# Side-chain replacements in a minibinder against a Nocardioides protein

The surface this binder covers combines helices and loops, with aromatic side chains set among charged ones and stretches of accessible backbone. It belongs to a mycothiol-dependent maleylpyruvate isomerase metal-binding domain-containing protein from Nocardioides. All structures and binding effects described here are computed predictions, not laboratory measurements.

Target sequence: MSQPIVTLSRALDQASDVLATVHADDLDKPTPCGDWSVRDLAAHLAVGPARFLQMSRGEEVDWSSDARVPDGTWATTFRAGADDLIHHWHGEPADKAAGAGWQTAEVAVHTWDLARALGRDSDLDDEVAEAGLAFLTGALTEDNRGSVFAPPVSVPDDASPYDRLAAFAGRDPRA

Starting binder: MVEFLRRRARKVIALFKADKRLLKYPIEMILAVASAISLTDSPEDKRRLQEIADEINREVAEA

This is the structural model for those sequences.
Amino acid sequence: MSQPIVTLSRALDQASDVLATVHADDLDKPTPCGDWSVRDLAAHLAVGPARFLQMSRGEEVDWSSDARVPDGTWATTFRAGADDLIHHWHGEPADKAAGAGWQTAEVAVHTWDLARALGRDSDLDDEVAEAGLAFLTGALTEDNRGSVFAPPVSVPDDASPYDRLAAFAGRDPRA
Amino acid sequence: MVEFLRRRARKVIALFKADKRLLKYPIEMILAVASAISLTDSPEDKRRLQEIADEINREVAEA
Repeated sequence: MSQPIVTLSRALDQASDVLATVHADDLDKPTPCGDWSVRDLAAHLAVGPARFLQMSRGEEVDWSSDARVPDGTWATTFRAGADDLIHHWHGEPADKAAGAGWQTAEVAVHTWDLARALGRDSDLDDEVAEAGLAFLTGALTEDNRGSVFAPPVSVPDDASPYDRLAAFAGRDPRA
Repeated sequence: MVEFLRRRARKVIALFKADKRLLKYPIEMILAVASAISLTDSPEDKRRLQEIADEINREVAEA
């Protein structure tokens, strides 16, 4: 299995684990992701892998603004899509595997958003964060980043890899 | 390849204009386009992909 796919698989497993910890009492909590509550973010994360698969296959993408997942089903929905996505990547030639990198970054950042909102960000996988950050710093230039991403936030020189990822993505990990 | 990303970009721009809470979809498209730029060897395709990123950024800023 090529390294980009191994890294994506780890990012997906981590996200699934965090989604599984969401309780009904968490749903109205704010998240670092804009105006989104935990409910909004959990639903978005849950359907992300299916969307990534459609993107990777060149299929029509379901951009439903109502990609609403019944409360309590987020991790199950996510896992099903994640398994299909990983199966797709296993079937791709190794020289196309680098295309998984943006999916790792997307999942890694939103996993941090959710974990932070839940107060459970202490055990996140720094190797996943390193991979996400490598993608973002290598591919996300000022020209294509524009104003769509919030500006990077400064962090201390000794910040953890996950703090660096979150900060590069415009989140304040010390907030 | 480029045309698939352009069509998808225009769709997520339209979604965001209808509902500003959906900013994350243009953000996700920027990531996908950035990946395509970094992976293609064709200077012409890089230019066309950058035009897509520019369109997303412009349309989001104007909405």

The binder has 63 residues in three helices. Each variant makes one replacement in the best design so far, initially the starting binder, and is compared with that design.

## Y25Q

Binder Y25, in helix 2, rests against target H44, R51 and W63. In predicted binding, Y25Q versus the best design so far goes to the existing design. Glutamine keeps target W63 and hydrogen-bonds to D66, which apparently does not make up for the ring's broader packing.

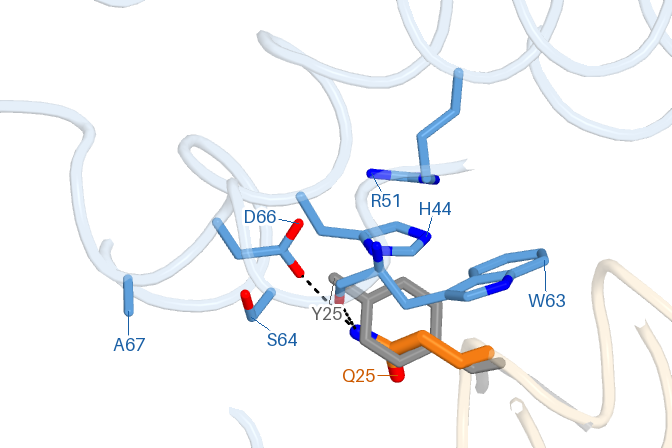
Y25Q near target H44, R51, W63 and D66, with the old side chain gray, the new one orange and target residues blue. Dashes in these pictures mark polar contacts in a single prediction; the description keeps to bonds found in a majority of the models.

## E28Y

Binder E28, in helix 2, forms a salt bridge with target R51 and touches F52, W102 and the like-charged E106. E28Y is expected to weaken binding greatly. Tyrosine reaches target H44 and W63 but loses W102 and the salt bridge; its ring may be too bulky here.

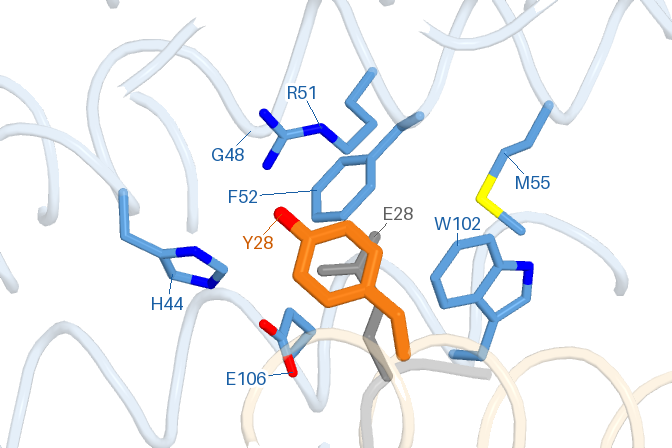
E28Y among target H44, R51, F52, W102 and E106.

## P26W

Binder P26, early in helix 2, only grazes target V148. Honestly, the P26W variant looks like a step backward in the prediction. Tryptophan does pack against V148, but binder R21 loses its salt bridge to target D40, suggesting that the large ring shifts the fit.

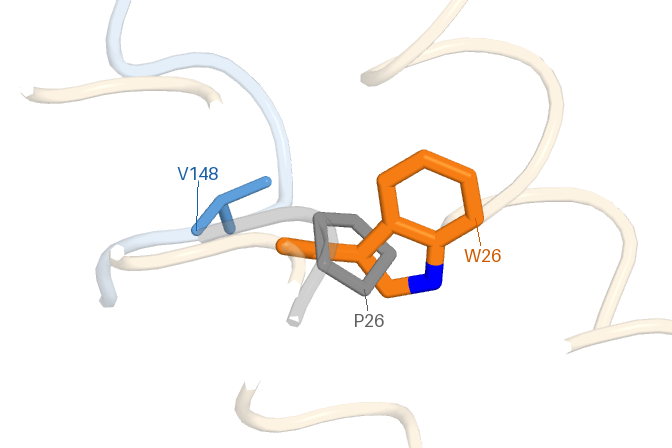
P26W beside target V148.

## I30V

Binder I30, in helix 2, lies against target F149. Incorporating I30V is predicted to reduce affinity. Valine touches target V148 instead, probably because it is too short to reach the aromatic ring.

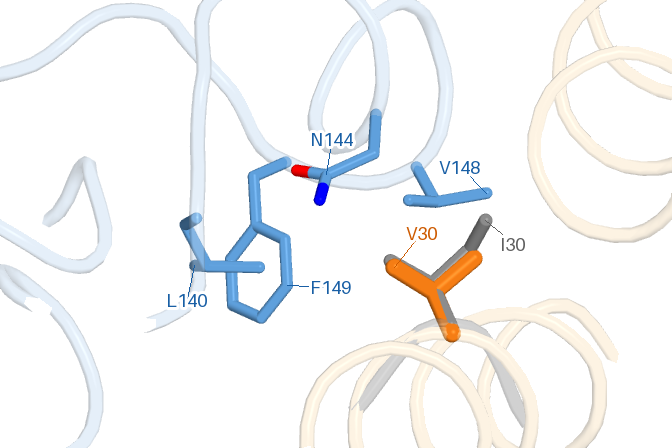
I30V near target V148 and F149.

## A53N

Binder A53, in helix 3, touches target N144. Between A53N and the best design so far, the modelled advantage stays with the latter. Asparagine adds a hydrogen bond to the N144 backbone, while binder R8 loses one to target G58. This exchange does not clearly explain the result.

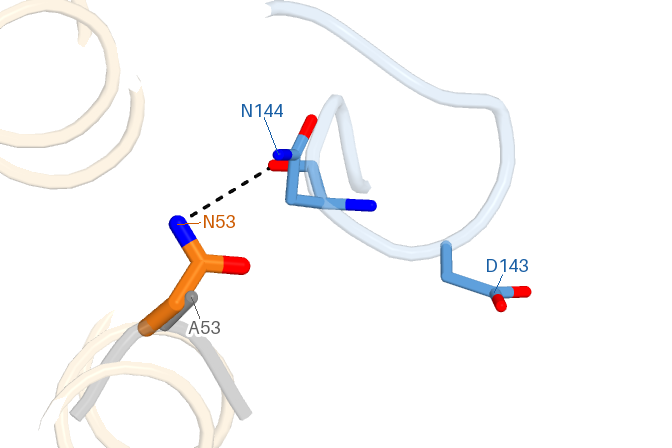
A53N beside target D143 and N144.

## Y25S

This replacement returns to binder Y25 and its contacts with target H44, R51 and W63. Y25S is expected to weaken binding sharply. Serine retains only W63, and binder R21 loses its links to target W36 and D40. A small polar group probably leaves too much of this patch uncovered.

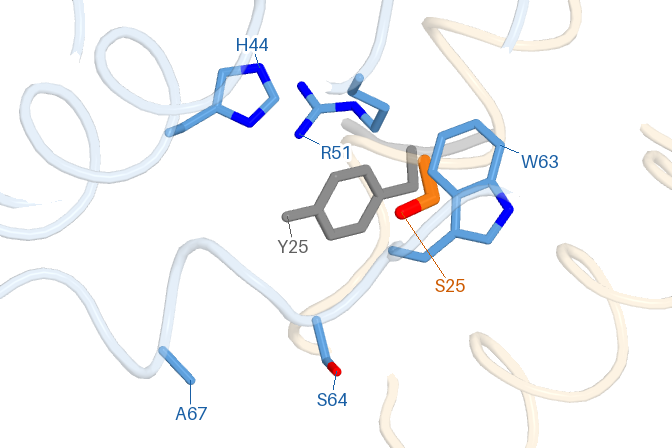
Y25S near target H44, R51 and W63.

## S38E

Binder S38, in helix 2, scarcely reaches target A139. The S38E variant looks like a wash in the prediction and is not kept. Glutamate makes fuller contact with A139, but a charged side chain may gain little from touching a methyl group.

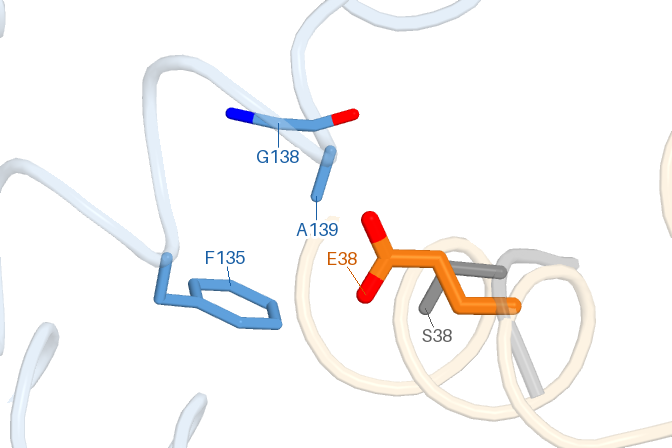
S38E near target F135 and A139.

## I27Q

Binder I27, in helix 2, sits against target V148 and F149. Incorporating I27Q is predicted to boost affinity, and it is carried forward. Glutamine keeps both contacts and adds a hydrogen bond to the V148 backbone. It likely suits this loop because its methylene groups can pack while its amide pairs with the main chain.

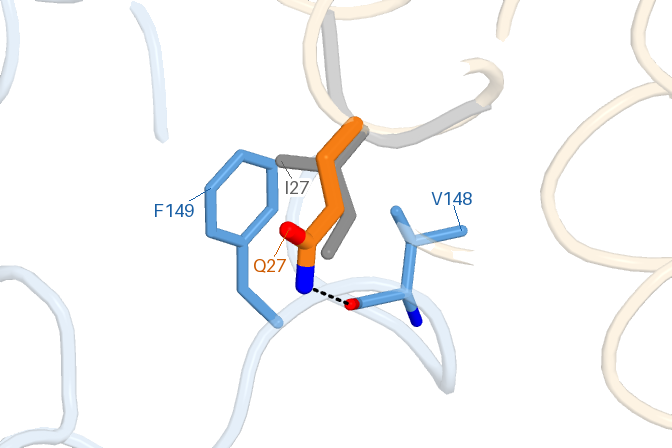
I27Q against target V148 and F149.

## V60M

Binder V60, in helix 3, now touches target S147 and V148. For V60M versus the best design so far, computed binding favors keeping valine. Methionine holds only V148; a longer, more flexible chain may fit this loop less snugly.

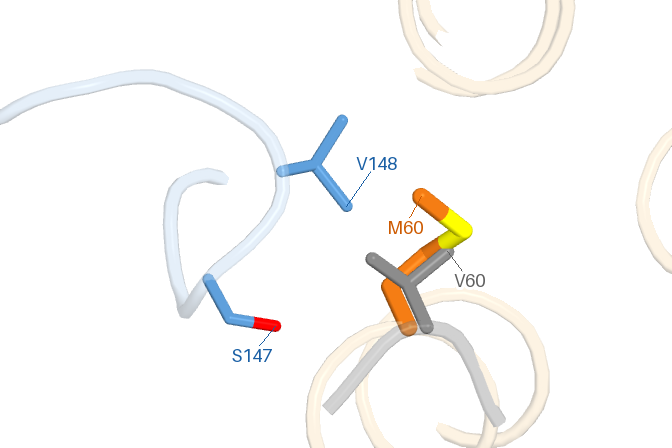
V60M beside target S147 and V148.

## E28H

Binder E28 still pairs with target R51 and touches W102 and E106. E28H is expected to weaken binding substantially. Histidine gains target F52 and W63 but gives up E106 and the salt bridge. As with tyrosine, a rigid ring seems poorly accommodated.

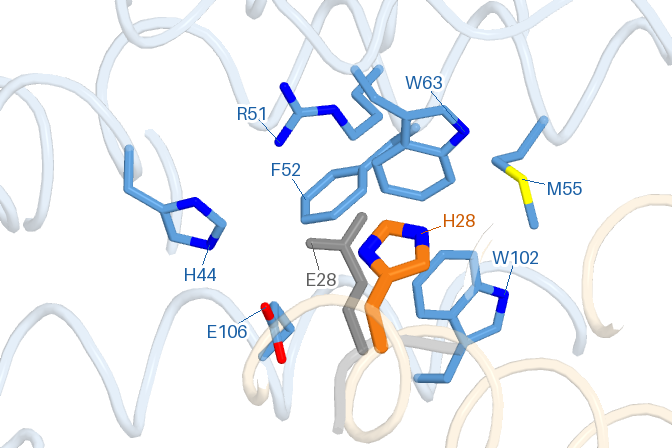
E28H among target R51, F52, W63, W102 and E106.

## R8K

Binder R8, in helix 1, hydrogen-bonds to the backbone of target G58 and E59 and leans on G58 and V61. Honestly, the R8K variant looks like a large step backward in predicted binding. Lysine finds no stable contact, and binder K11 and V12 lose target W63. Positive charge alone seems insufficient to hold this helix in place.

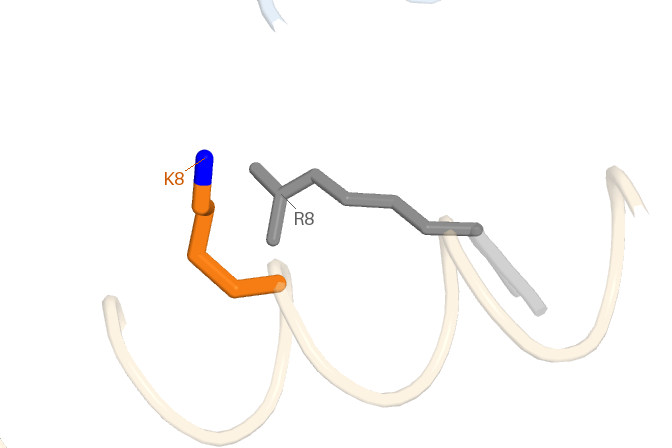
R8K with the old binder laid onto the new pose, where no target residue is close enough to be drawn.

## S35I

Binder S35, in helix 2, lies against target W102 and F135. Incorporating S35I is predicted to reduce affinity severely. Isoleucine touches the same rings, while binder R8 and K11 lose contacts. The branched side chain may act as a wedge in a space that suits serine.

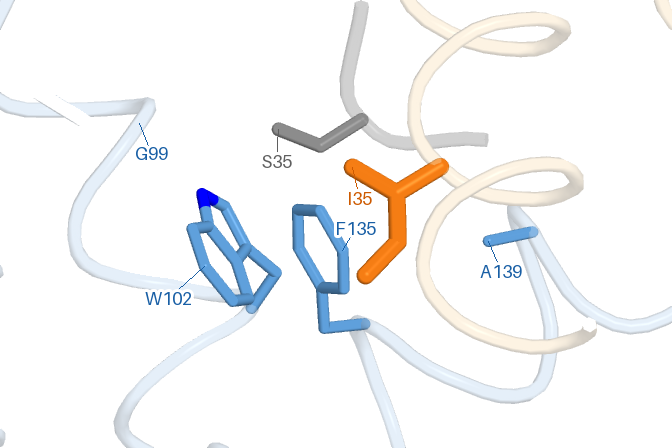
S35I beside target W102 and F135.

## Q50R

Binder Q50, in helix 3, now hydrogen-bonds to target N144. Q50R versus the best design so far is a predicted tie, so glutamine stays. Arginine has no lasting target partner, which suggests that the lost bond contributes little.

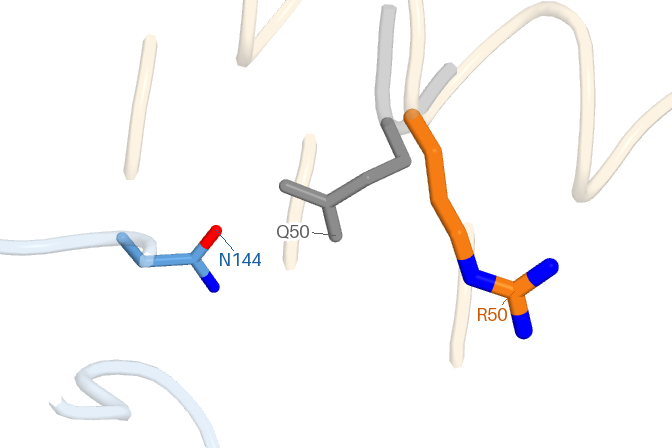
Q50R near target N144.

## E28A

This replacement shortens binder E28, which contacts target R51, W102 and E106. E28A is expected to leave binding about as it is, and is not kept. Alanine only brushes W102 and E106. Losing attraction to R51 may be offset by relieving repulsion from E106, so the rings tried here probably suffer more from their shape than from the missing salt bridge.

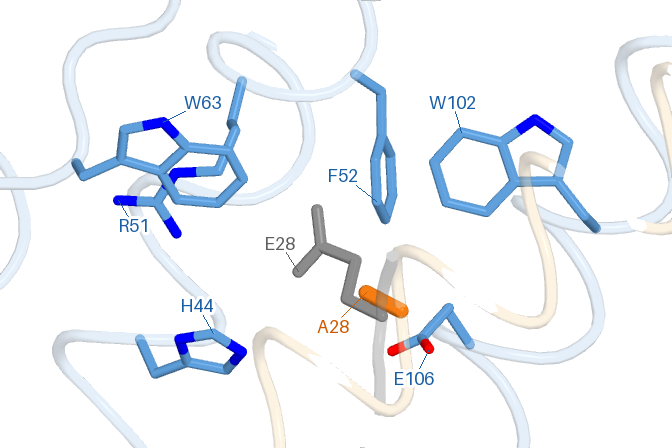
E28A among target R51, W102 and E106.

## R8Q

Binder R8 again starts out bonded to the backbone of target G58 and E59, with packing against G58 and V61. The R8Q variant looks like an improvement in predicted binding and is carried forward with I27Q. Glutamine keeps target V61 and hydrogen-bonds to E60 and W63, while binder F4 gains target M55 and E59. Unlike lysine, the amide both donates and accepts hydrogen bonds, which may seat helix 1 better.

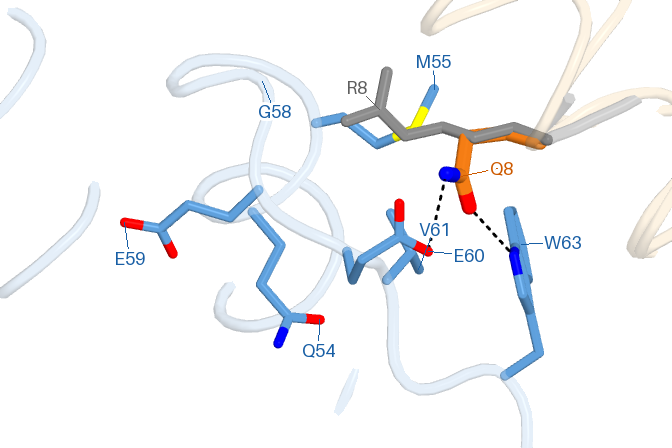
R8Q near target G58, E59, E60, V61 and W63.

## Y25L

Binder Y25 now touches target H44 and W63 and hydrogen-bonds to D66 and the W63 backbone. Incorporating Y25L is predicted to leave affinity essentially unaltered, so tyrosine stays. Leucine keeps only the W63 packing. Glutamine and serine also keep that contact in the earlier design, so hydrophobic bulk is the likelier distinction.

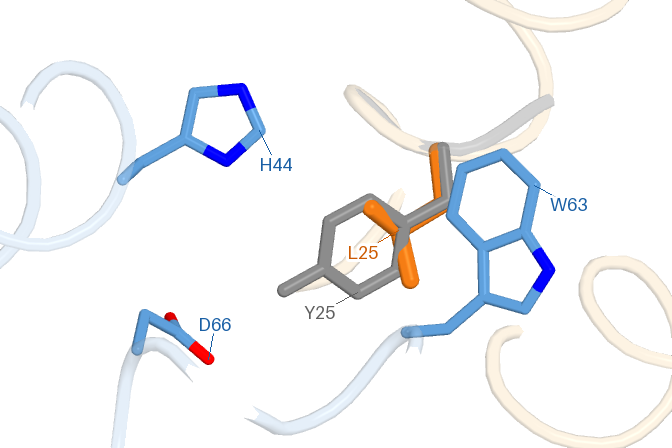
Y25L near target H44, W63 and D66.

## K24P

Binder K24, at the start of helix 2, now touches target C33, W36 and H110. For K24P versus the best design so far, the predicted advantage goes to the variant, which is kept. Proline retains C33 and W36, while binder R21 gains a hydrogen bond to the target D35 backbone and binder Y25 reaches target W36. Proline often fits a helix's first turn, and its rigidity may position these neighbors.

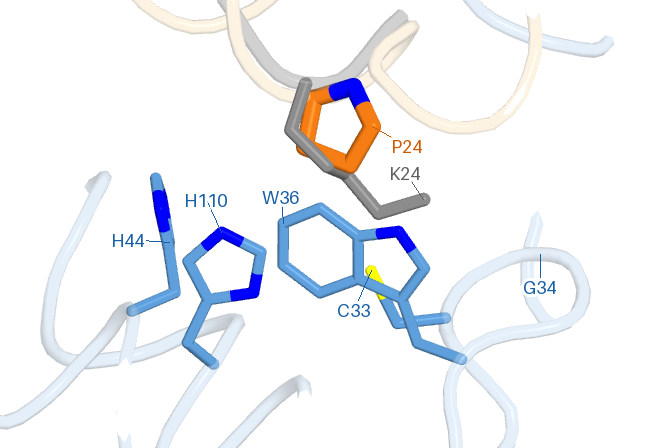
K24P beside target C33, W36 and H110.

## The best design overall

Final binder: MVEFLRRQARKVIALFKADKRLLPYPQEMILAVASAISLTDSPEDKRRLQEIADEINREVAEA

This design carries R8Q, K24P and I27Q. It ranks far above the start in predicted binding, and its interface is modelled with confidence.

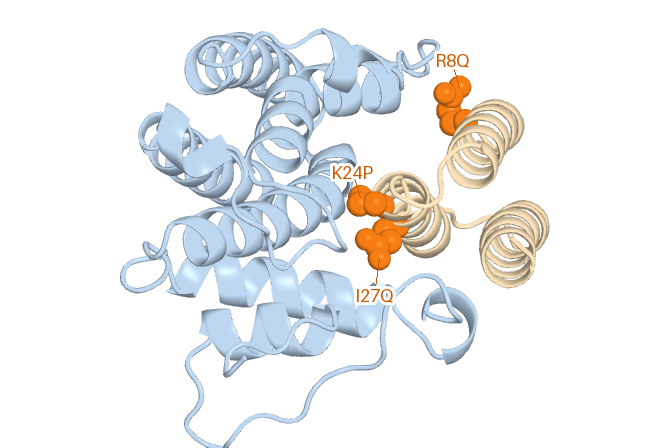
The whole final complex, with the target pale blue, the binder pale orange and the side chains of R8Q, K24P and I27Q as orange spheres.

## What this target wants from a binder

The predictions favor a hydrophobic center flanked by hydrogen bonds to the target's loops. Binder V12, L15, Y25 and M29 gather around target W63, while binder I30 and L31 cover target F149, with L31 also reaching W102. Of these binder positions, only 25 and 30 are varied: 25 favors a sizable hydrophobic group, tyrosine or leucine, and 30 favors isoleucine over valine.

Along the target's loops, the predictions favor glutamine at binder positions 8 and 27, where it both packs and hydrogen-bonds, and proline at 24. Next to target W102, they favor glutamate or alanine at binder position 28 and the small serine at 35. Binder positions 38 and 50 each tolerate the one charged replacement tried.

The predictions argue most strongly against rings at binder position 28, isoleucine at 35, serine at 25 and lysine at 8. They also disfavor glutamine at 25, tryptophan at 26, asparagine at 53 and methionine at 60. On this surface, a new contact is best judged together with what the rest of the interface gives up.